# Edits to a nanobody against an MmcQ/YjbR family protein

The target is an MmcQ/YjbR family DNA-binding protein from Alloscardovia.

Target sequence: MALLCWDKMMARFTSSRAVLDFVRDYYDCIVDYPWASHPSFAVIRHTDTKTWFGLAMTLSEHTLGISDSENMIDVLNLKASPFDVDFFQSQLGFAPAYHMNKTHWISVILDGTVPDEQIESMIATSAALTTR

Starting nanobody, numbered sequentially rather than by an antibody scheme: EVQLVESGGGLVQPGGSLTLSCAASGSIFIFDYLAWYRQAPGKKRELVAGIFVIGITDYMDSVKGRFTISRDNAKNSVYLQMNSLRAEDTAVYYCAADRNGPDSPFDDKYYWGQGTLVTVSS

Predicted starting complex, target first:
Amino acid sequence: MALLCWDKMMARFTSSRAVLDFVRDYYDCIVDYPWASHPSFAVIRHTDTKTWFGLAMTLSEHTLGISDSENMIDVLNLKASPFDVDFFQSQLGFAPAYHMNKTHWISVILDGTVPDEQIESMIATSAALTTR
Amino acid sequence: EVQLVESGGGLVQPGGSLTLSCAASGSIFIFDYLAWYRQAPGKKRELVAGIFVIGITDYMDSVKGRFTISRDNAKNSVYLQMNSLRAEDTAVYYCAADRNGPDSPFDDKYYWGQGTLVTVSS
């Protein structure tokens, strides 16, 4: 119990900003904001093809469908194999992809529940699956 | 619209091998993901194997090491090589293609074939 709380408090990926800083540092990507009505929705694209490999959002728990709460959370959509999507979408820290294809994309809640190494690995997988 | 036609199903003994083919009426290069699903009587349809346009493959656990998915873009075809077949592999097998192209992450519709029956029986 205490170790799980400690790991959450030490987590790096606890906001959309942390993710955007990470991908800007480690990937050849463009981040843009294509929806004026949703100014927090950041699309992460490959520089060369402009293909999406992530979508970082701030939205309510109710909007994501994980509770009745209007508490605002940061969420990252990533592409994954359908086997991984099916496995993870029922697990703590994940949800069916908001707004996007729910067979090939998954929502990751950025609150420290999912370990940093797993989030880094899933970003790398999403980038690899979206190359041409 | 693109049509998918499966072939190669049949009756085979346990431990035997079978190759399923799926011919597309148009280019399969435009699909991000091509897959084989199966459905046994009274069961939900389940994903067996898939292949991304970039060549990455994935398999359900029970078929890993026995089944191999491949694609031939020039022939607009997808294949499933099935080895070491077991009774529990008996099902109708469906070829599927993701309509969601590389630049269109919102489309959640698949093209589906009519299915080909595989029976593994002694």

All structures here are computer models, and their effects on binding are predicted rather than measured.

## Round 1: Y33→D

Binder Y33, in CDR1, rests against target P82 and H104. With Y33→D on the binder, predicted binding is sharply down against the starting design, which remains the current lead.

The variant has no reliable modelled pose. A short, charged aspartate probably cannot replace the broad surface that an aromatic ring offers to proline and histidine.

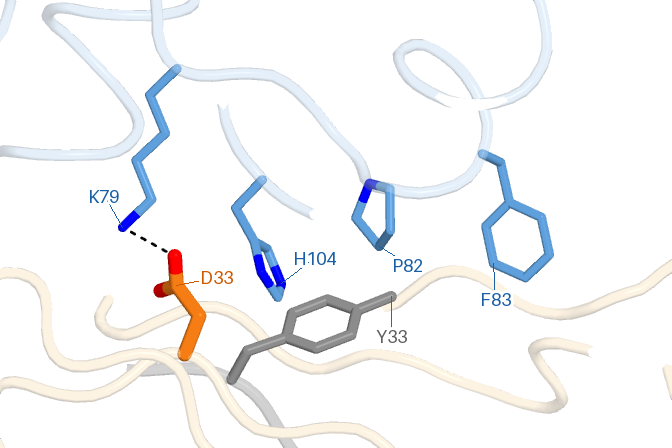
Y33→D near target K79, P82, F83 and H104, with the old side chain gray, the new one orange and target residues blue. Each close-up shows one of several predicted models, with close polar atoms joined by dashes; a bond that most other predictions lack is treated as absent in the text.

## Round 2: D98→N

In CDR3, binder D98 lies against target H104 and hydrogen-bonds to it. If the binder acquires D98→N, the complex is predicted to be far less stable, so the edit is dropped.

No dependable placement emerges. Asparagine keeps the size of aspartate but changes its charge and hydrogen bonding, so it may weaken the link to H104 without adding any compensating surface.

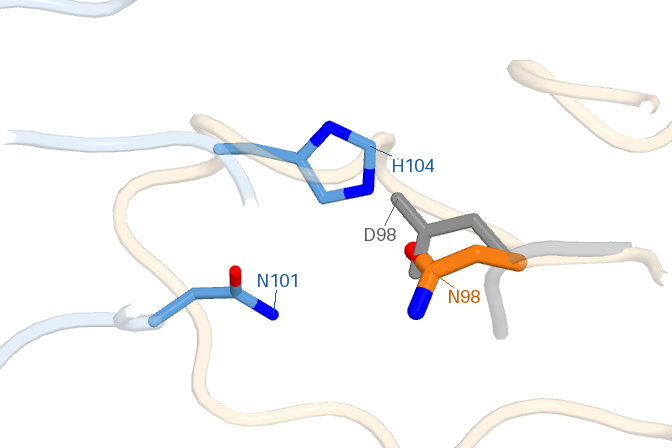
D98→N, laid onto the earlier design's pose, beside target N101 and H104.

## Round 3: D58→M

Binder D58, in CDR2, hydrogen-bonds to target S81 and contacts S81 and F83, with the like-charged target D84 nearby. The D58→M variant shows much poorer predicted binding than the current lead.

Its position on the target is uncertain. Methionine removes the possible repulsion, but losing a good hydrogen-bond acceptor for S81 likely costs more.

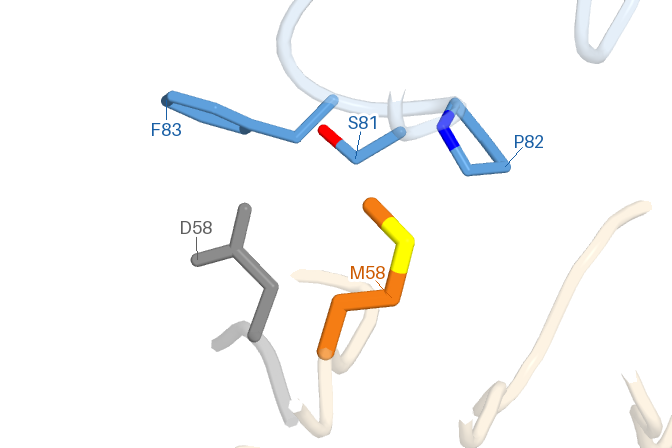
D58→M beside target S81, P82 and F83.

## Round 4: Y110→E

Binder Y110, in CDR3, leans on target T103 and hydrogen-bonds to target H104. With Y110→E, computed binding falls far below that of the current lead, and tyrosine stays.

The model gives no trustworthy arrangement. In this lead, the hold around H104 may be too fragile to spare the ring.

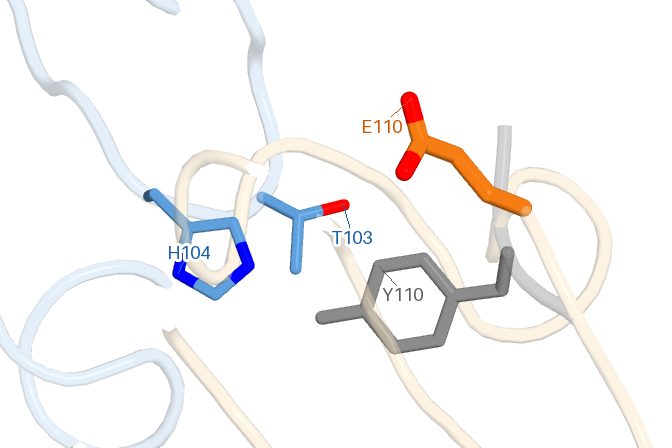
Y110→E, laid onto the earlier design's pose, near target T103 and H104.

## Round 5: N100→Q

Binder N100, in CDR3, only grazes target N101. Given N100→Q, the complex is expected to be more stable, and the variant becomes the current lead.

Q100 lightly touches target N101, H104 and W105, while binder P102 loses its packing against target R132. The extra methylene may bring the amide closer to this patch, although such faint contacts do not fully explain the gain.

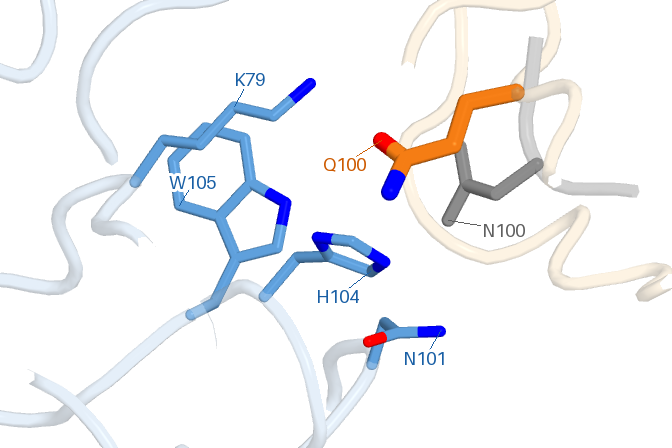
N100→Q among target K79, N101, H104 and W105.

## Round 6: F52→D

Binder F52, in CDR2, sits against target S81 and the helix residue L129. The F52→D variant shows far poorer modelled binding and is set aside.

No convincing pose is found. Aspartate presumably leaves a gap and places a charge beside leucine, where shedding its water would be costly.

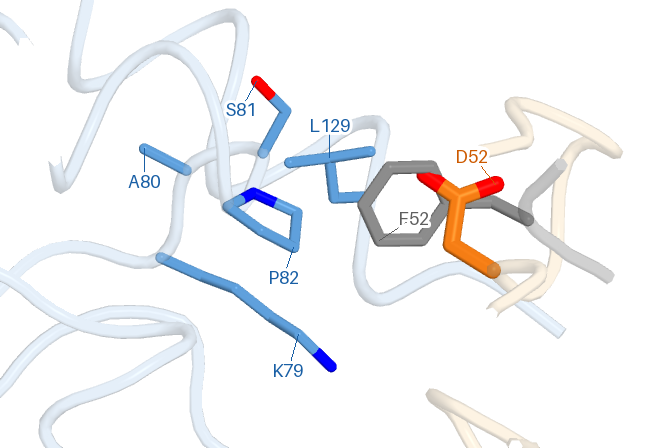
Binder F52→D near target K79, A80, S81, P82 and L129.

## Round 7: F52→M

The binder ring that meets target S81 and L129 is now exchanged for a flexible nonpolar chain. With F52→M, predicted binding is steeply down from the current lead.

The binding geometry is unresolved. Hydrophobicity alone seems insufficient here, which suggests that the flat, rigid shape of phenylalanine matters.

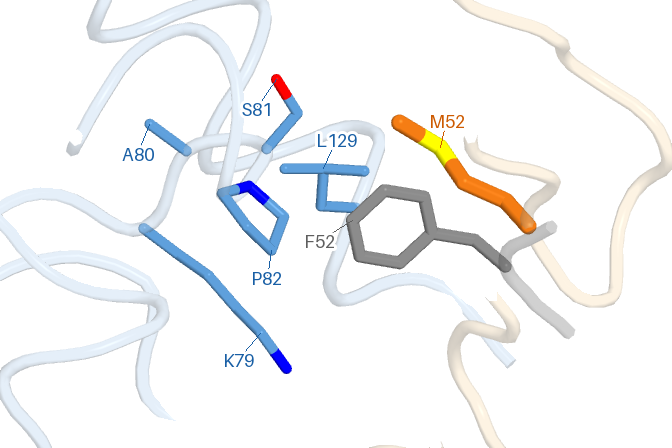
Binder F52→M near target K79, A80, S81, P82 and L129.

## Round 8: D58→E

In the current lead, binder D58 hydrogen-bonds to target S81, touches F83 and lies near D84. Assuming the binder acquires D58→E, the modelled complex is less stable, so aspartate stays.

E58 keeps both contacts and escapes the nearby like charge. Elsewhere, binder I54 moves from target L129 to T131, and binder D98 gains a salt bridge to target K79 and a hydrogen bond to N101. Binder V53 and P105 lose their packing against target R132 and W105, respectively. The longer side chain may shift the interface at a net cost.

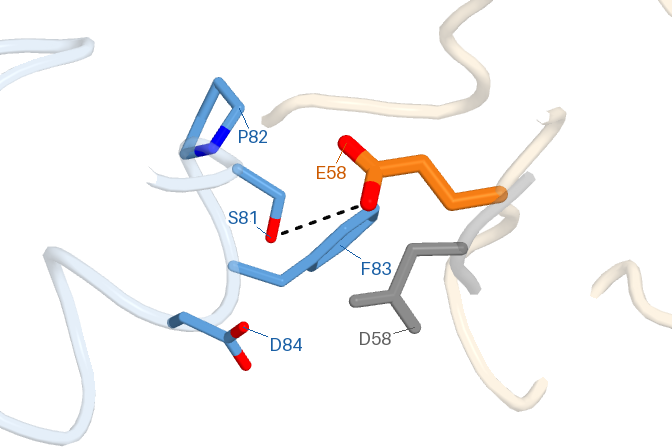
D58→E beside target S81, P82, F83 and D84.

## Round 9: D103→F

Binder D103, in CDR3, forms a salt bridge with target R45. The D103→F variant shows essentially unchanged predicted binding and is not carried forward.

F103 merely brushes target T49 and T51, and binder F106 loses its packing against target W35. The salt bridge apparently contributes little overall, as is common when water competes for both charges.

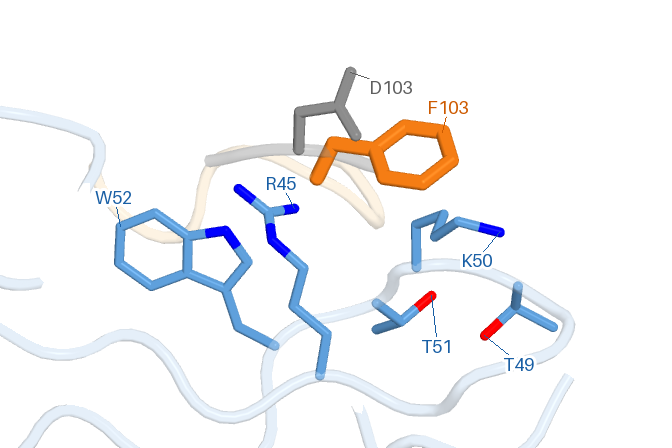
Binder D103→F near target R45, T49, K50, T51 and W52.

## Round 10: F52→N

Binder F52, still seated against target S81 and L129, is replaced with a neutral amide. F52→N takes computed binding far below that of the current lead.

The variant cannot be placed with confidence. Charged, nonpolar and neutral polar replacements all fare badly, pointing to loss of the ring as the shared cause.

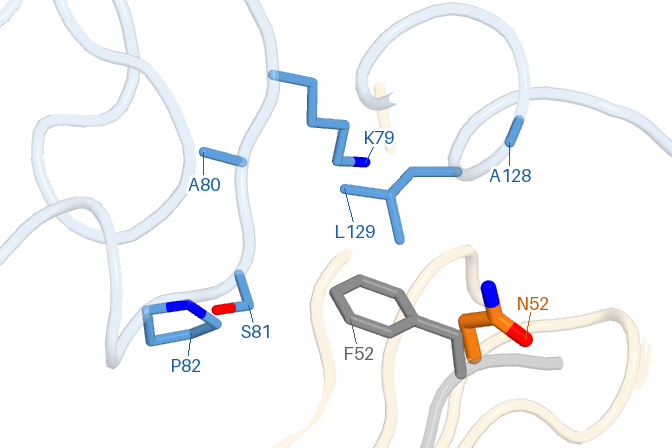
Binder F52→N near target K79, A80, S81, P82, A128 and L129.

## Round 11: D32→G

Binder D32, in CDR1, makes only glancing contact with target K79 and R132 in the current lead. With D32→G, the complex is predicted to be much less stable, and the edit is rejected.

There is no reliable pose to inspect. Aspartate may attract these positive residues even without close contact, and glycine may also loosen the loop that presents binder Y33.

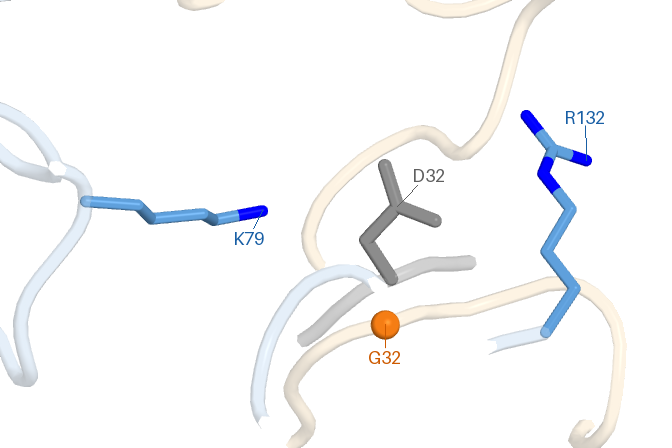
D32→G near target K79 and R132.

## Round 12: P102→Q

Binder P102, in CDR3, skims target T51 and W52. The P102→Q variant shows about the same modelled binding, leaving the current lead in place.

Q102 lightly touches target T49, K50, T51 and W52, and binder Q100 gains a hydrogen bond to target W105. Position 102 probably engages the target too loosely for this exchange to matter.

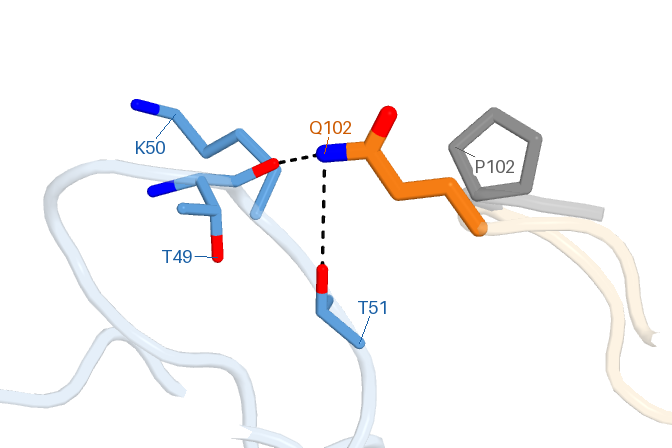
P102→Q beside target T49, K50 and T51.

## Round 13: F106→L

Binder F106, in CDR3, nestles among target W35, W52, H99 and M100. With F106→L, expected binding is down by a wide margin, so phenylalanine is retained.

The model settles on no dependable pose. Leucine is nonpolar but smaller and branched, and likely fits these aromatic and methionine surfaces less well than a flat ring.

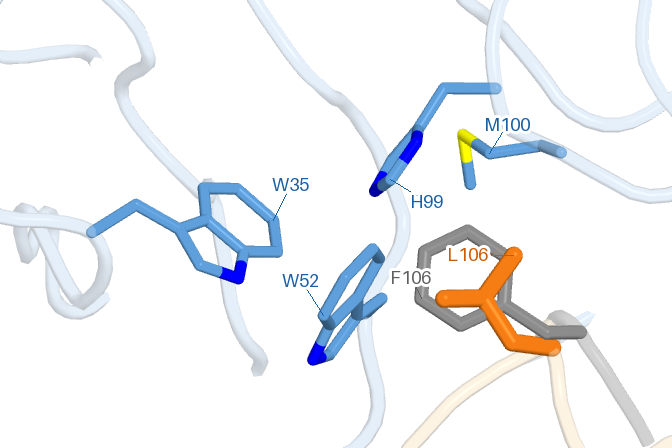
F106→L among target W35, W52, H99 and M100.

## Round 14: D98→Y

Binder D98 hydrogen-bonds to target H104 in the current lead. If the binder acquires D98→Y, the complex is predicted to be far more stable. This variant, which also carries Q100, becomes the current lead.

Y98 packs against target N101 and H104 and hydrogen-bonds to W105. Binder Q100 now lies against target W52 and hydrogen-bonds to its backbone, while binder D58 regains packing with target S81. In exchange, binder I54, P105 and F106 lose packing with target L129, W105 and W52, respectively.

Negative charge is evidently not required at position 98. Tyrosine probably supplies what asparagine cannot: a broad face for the target loop and a polar tip with longer reach.

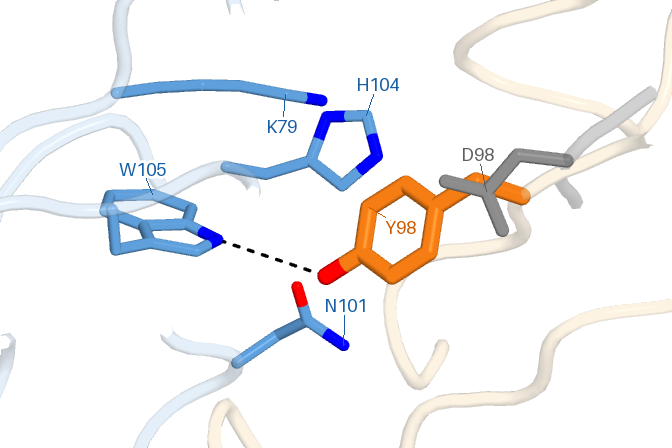
D98→Y among target K79, N101, H104 and W105.

## Round 15: Y110→E

Binder Y110 now both rests on target H104 and hydrogen-bonds to it. The Y110→E variant shows roughly unchanged predicted binding and is not adopted.

E110 hydrogen-bonds to target N101 instead, while binder I56 and D58 lose packing with target L129 and S81, respectively. The same edit is very costly in round 4, before Q100 and Y98 are present. These residues plausibly secure the H104 region well enough to make Y110 replaceable.

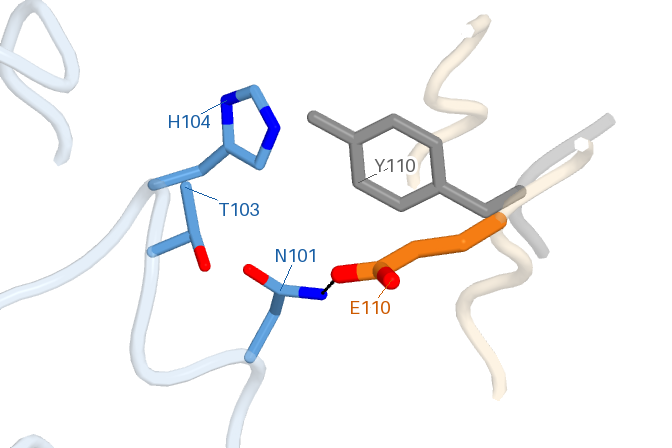
Y110→E near target N101, T103 and H104.

## Round 16: I54→Q

Binder I54, in CDR2, contacts target T131. With I54→Q, computed binding is about level with the current lead, which is kept.

Q54 packs against target L129 and hydrogen-bonds to the backbone of A128 and L129. However, binder Q100 loses its hydrogen bond and packing with target W52, and binder F106 no longer rests against target L55. The gains and losses may simply cancel.

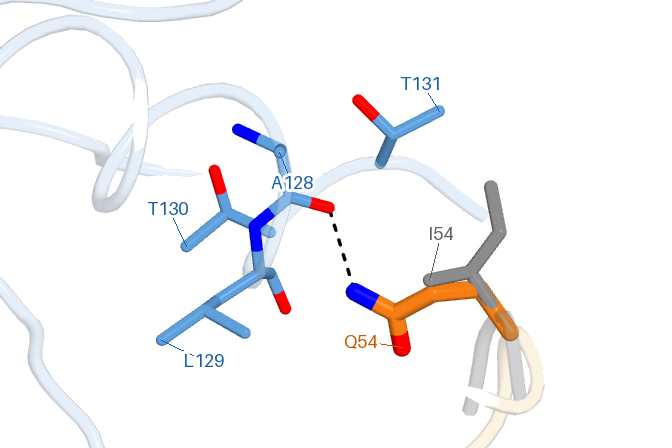
I54→Q beside target A128, L129, T130 and T131.

## Round 17: Y33→F

Binder Y33 still lies against target P82 and H104. Given Y33→F, the complex is expected to be about as stable as before, and the current lead stands.

F33 keeps both contacts. Binder I56 gains packing with target A128, while binder F52 and F106 lose theirs with target S81 and L55, respectively. Together with round 1, this suggests that the ring matters and its hydroxyl is dispensable.

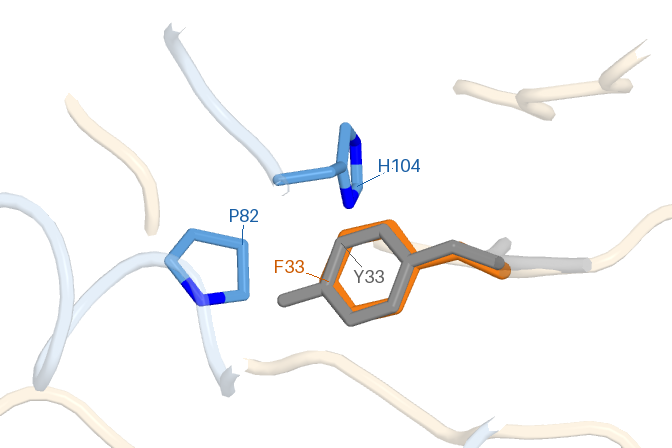
Y33→F beside target P82 and H104.

## The final design and what the target wants

The best design in the series carries N100→Q and D98→Y, and its predicted binding is far stronger than that of the starting nanobody.

Final sequence: EVQLVESGGGLVQPGGSLTLSCAASGSIFIFDYLAWYRQAPGKKRELVAGIFVIGITDYMDSVKGRFTISRDNAKNSVYLQMNSLRAEDTAVYYCAAYRQGPDSPFDDKYYWGQGTLVTVSS

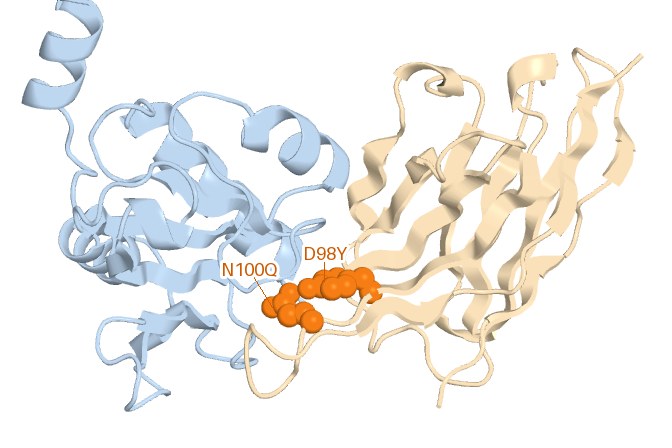
The final complex, with the target pale blue, the binder pale orange and the side chains from D98→Y and N100→Q as orange spheres.

The predictions favor an interface carried by aromatic side chains. Binder position 33 suits tyrosine or phenylalanine against target P82 and H104. Phenylalanine is preferred at binder position 52, against target S81 and L129, and at 106, which finally sits among target W35, F41, L55, H99 and M100. At binder position 98, tyrosine combines packing against target N101 and H104 with a hydrogen bond to W105.

They also favor polar partners of suitable length. Glutamine at binder position 100 hydrogen-bonds to target K79 and the W52 backbone in the final model. Aspartate is preferred at binder position 58, for target S81, and at 32, which ends in a salt bridge with target R132.

Binder positions 54, 102 and 103 tolerate the replacements tried without predicted benefit, as does 110 once Y98 and Q100 are present. The predictions argue against giving up the rings at binder positions 33, 52 and 106, putting glycine at 32 or asparagine at 98, and lengthening the side chain at 58, even with its charge preserved.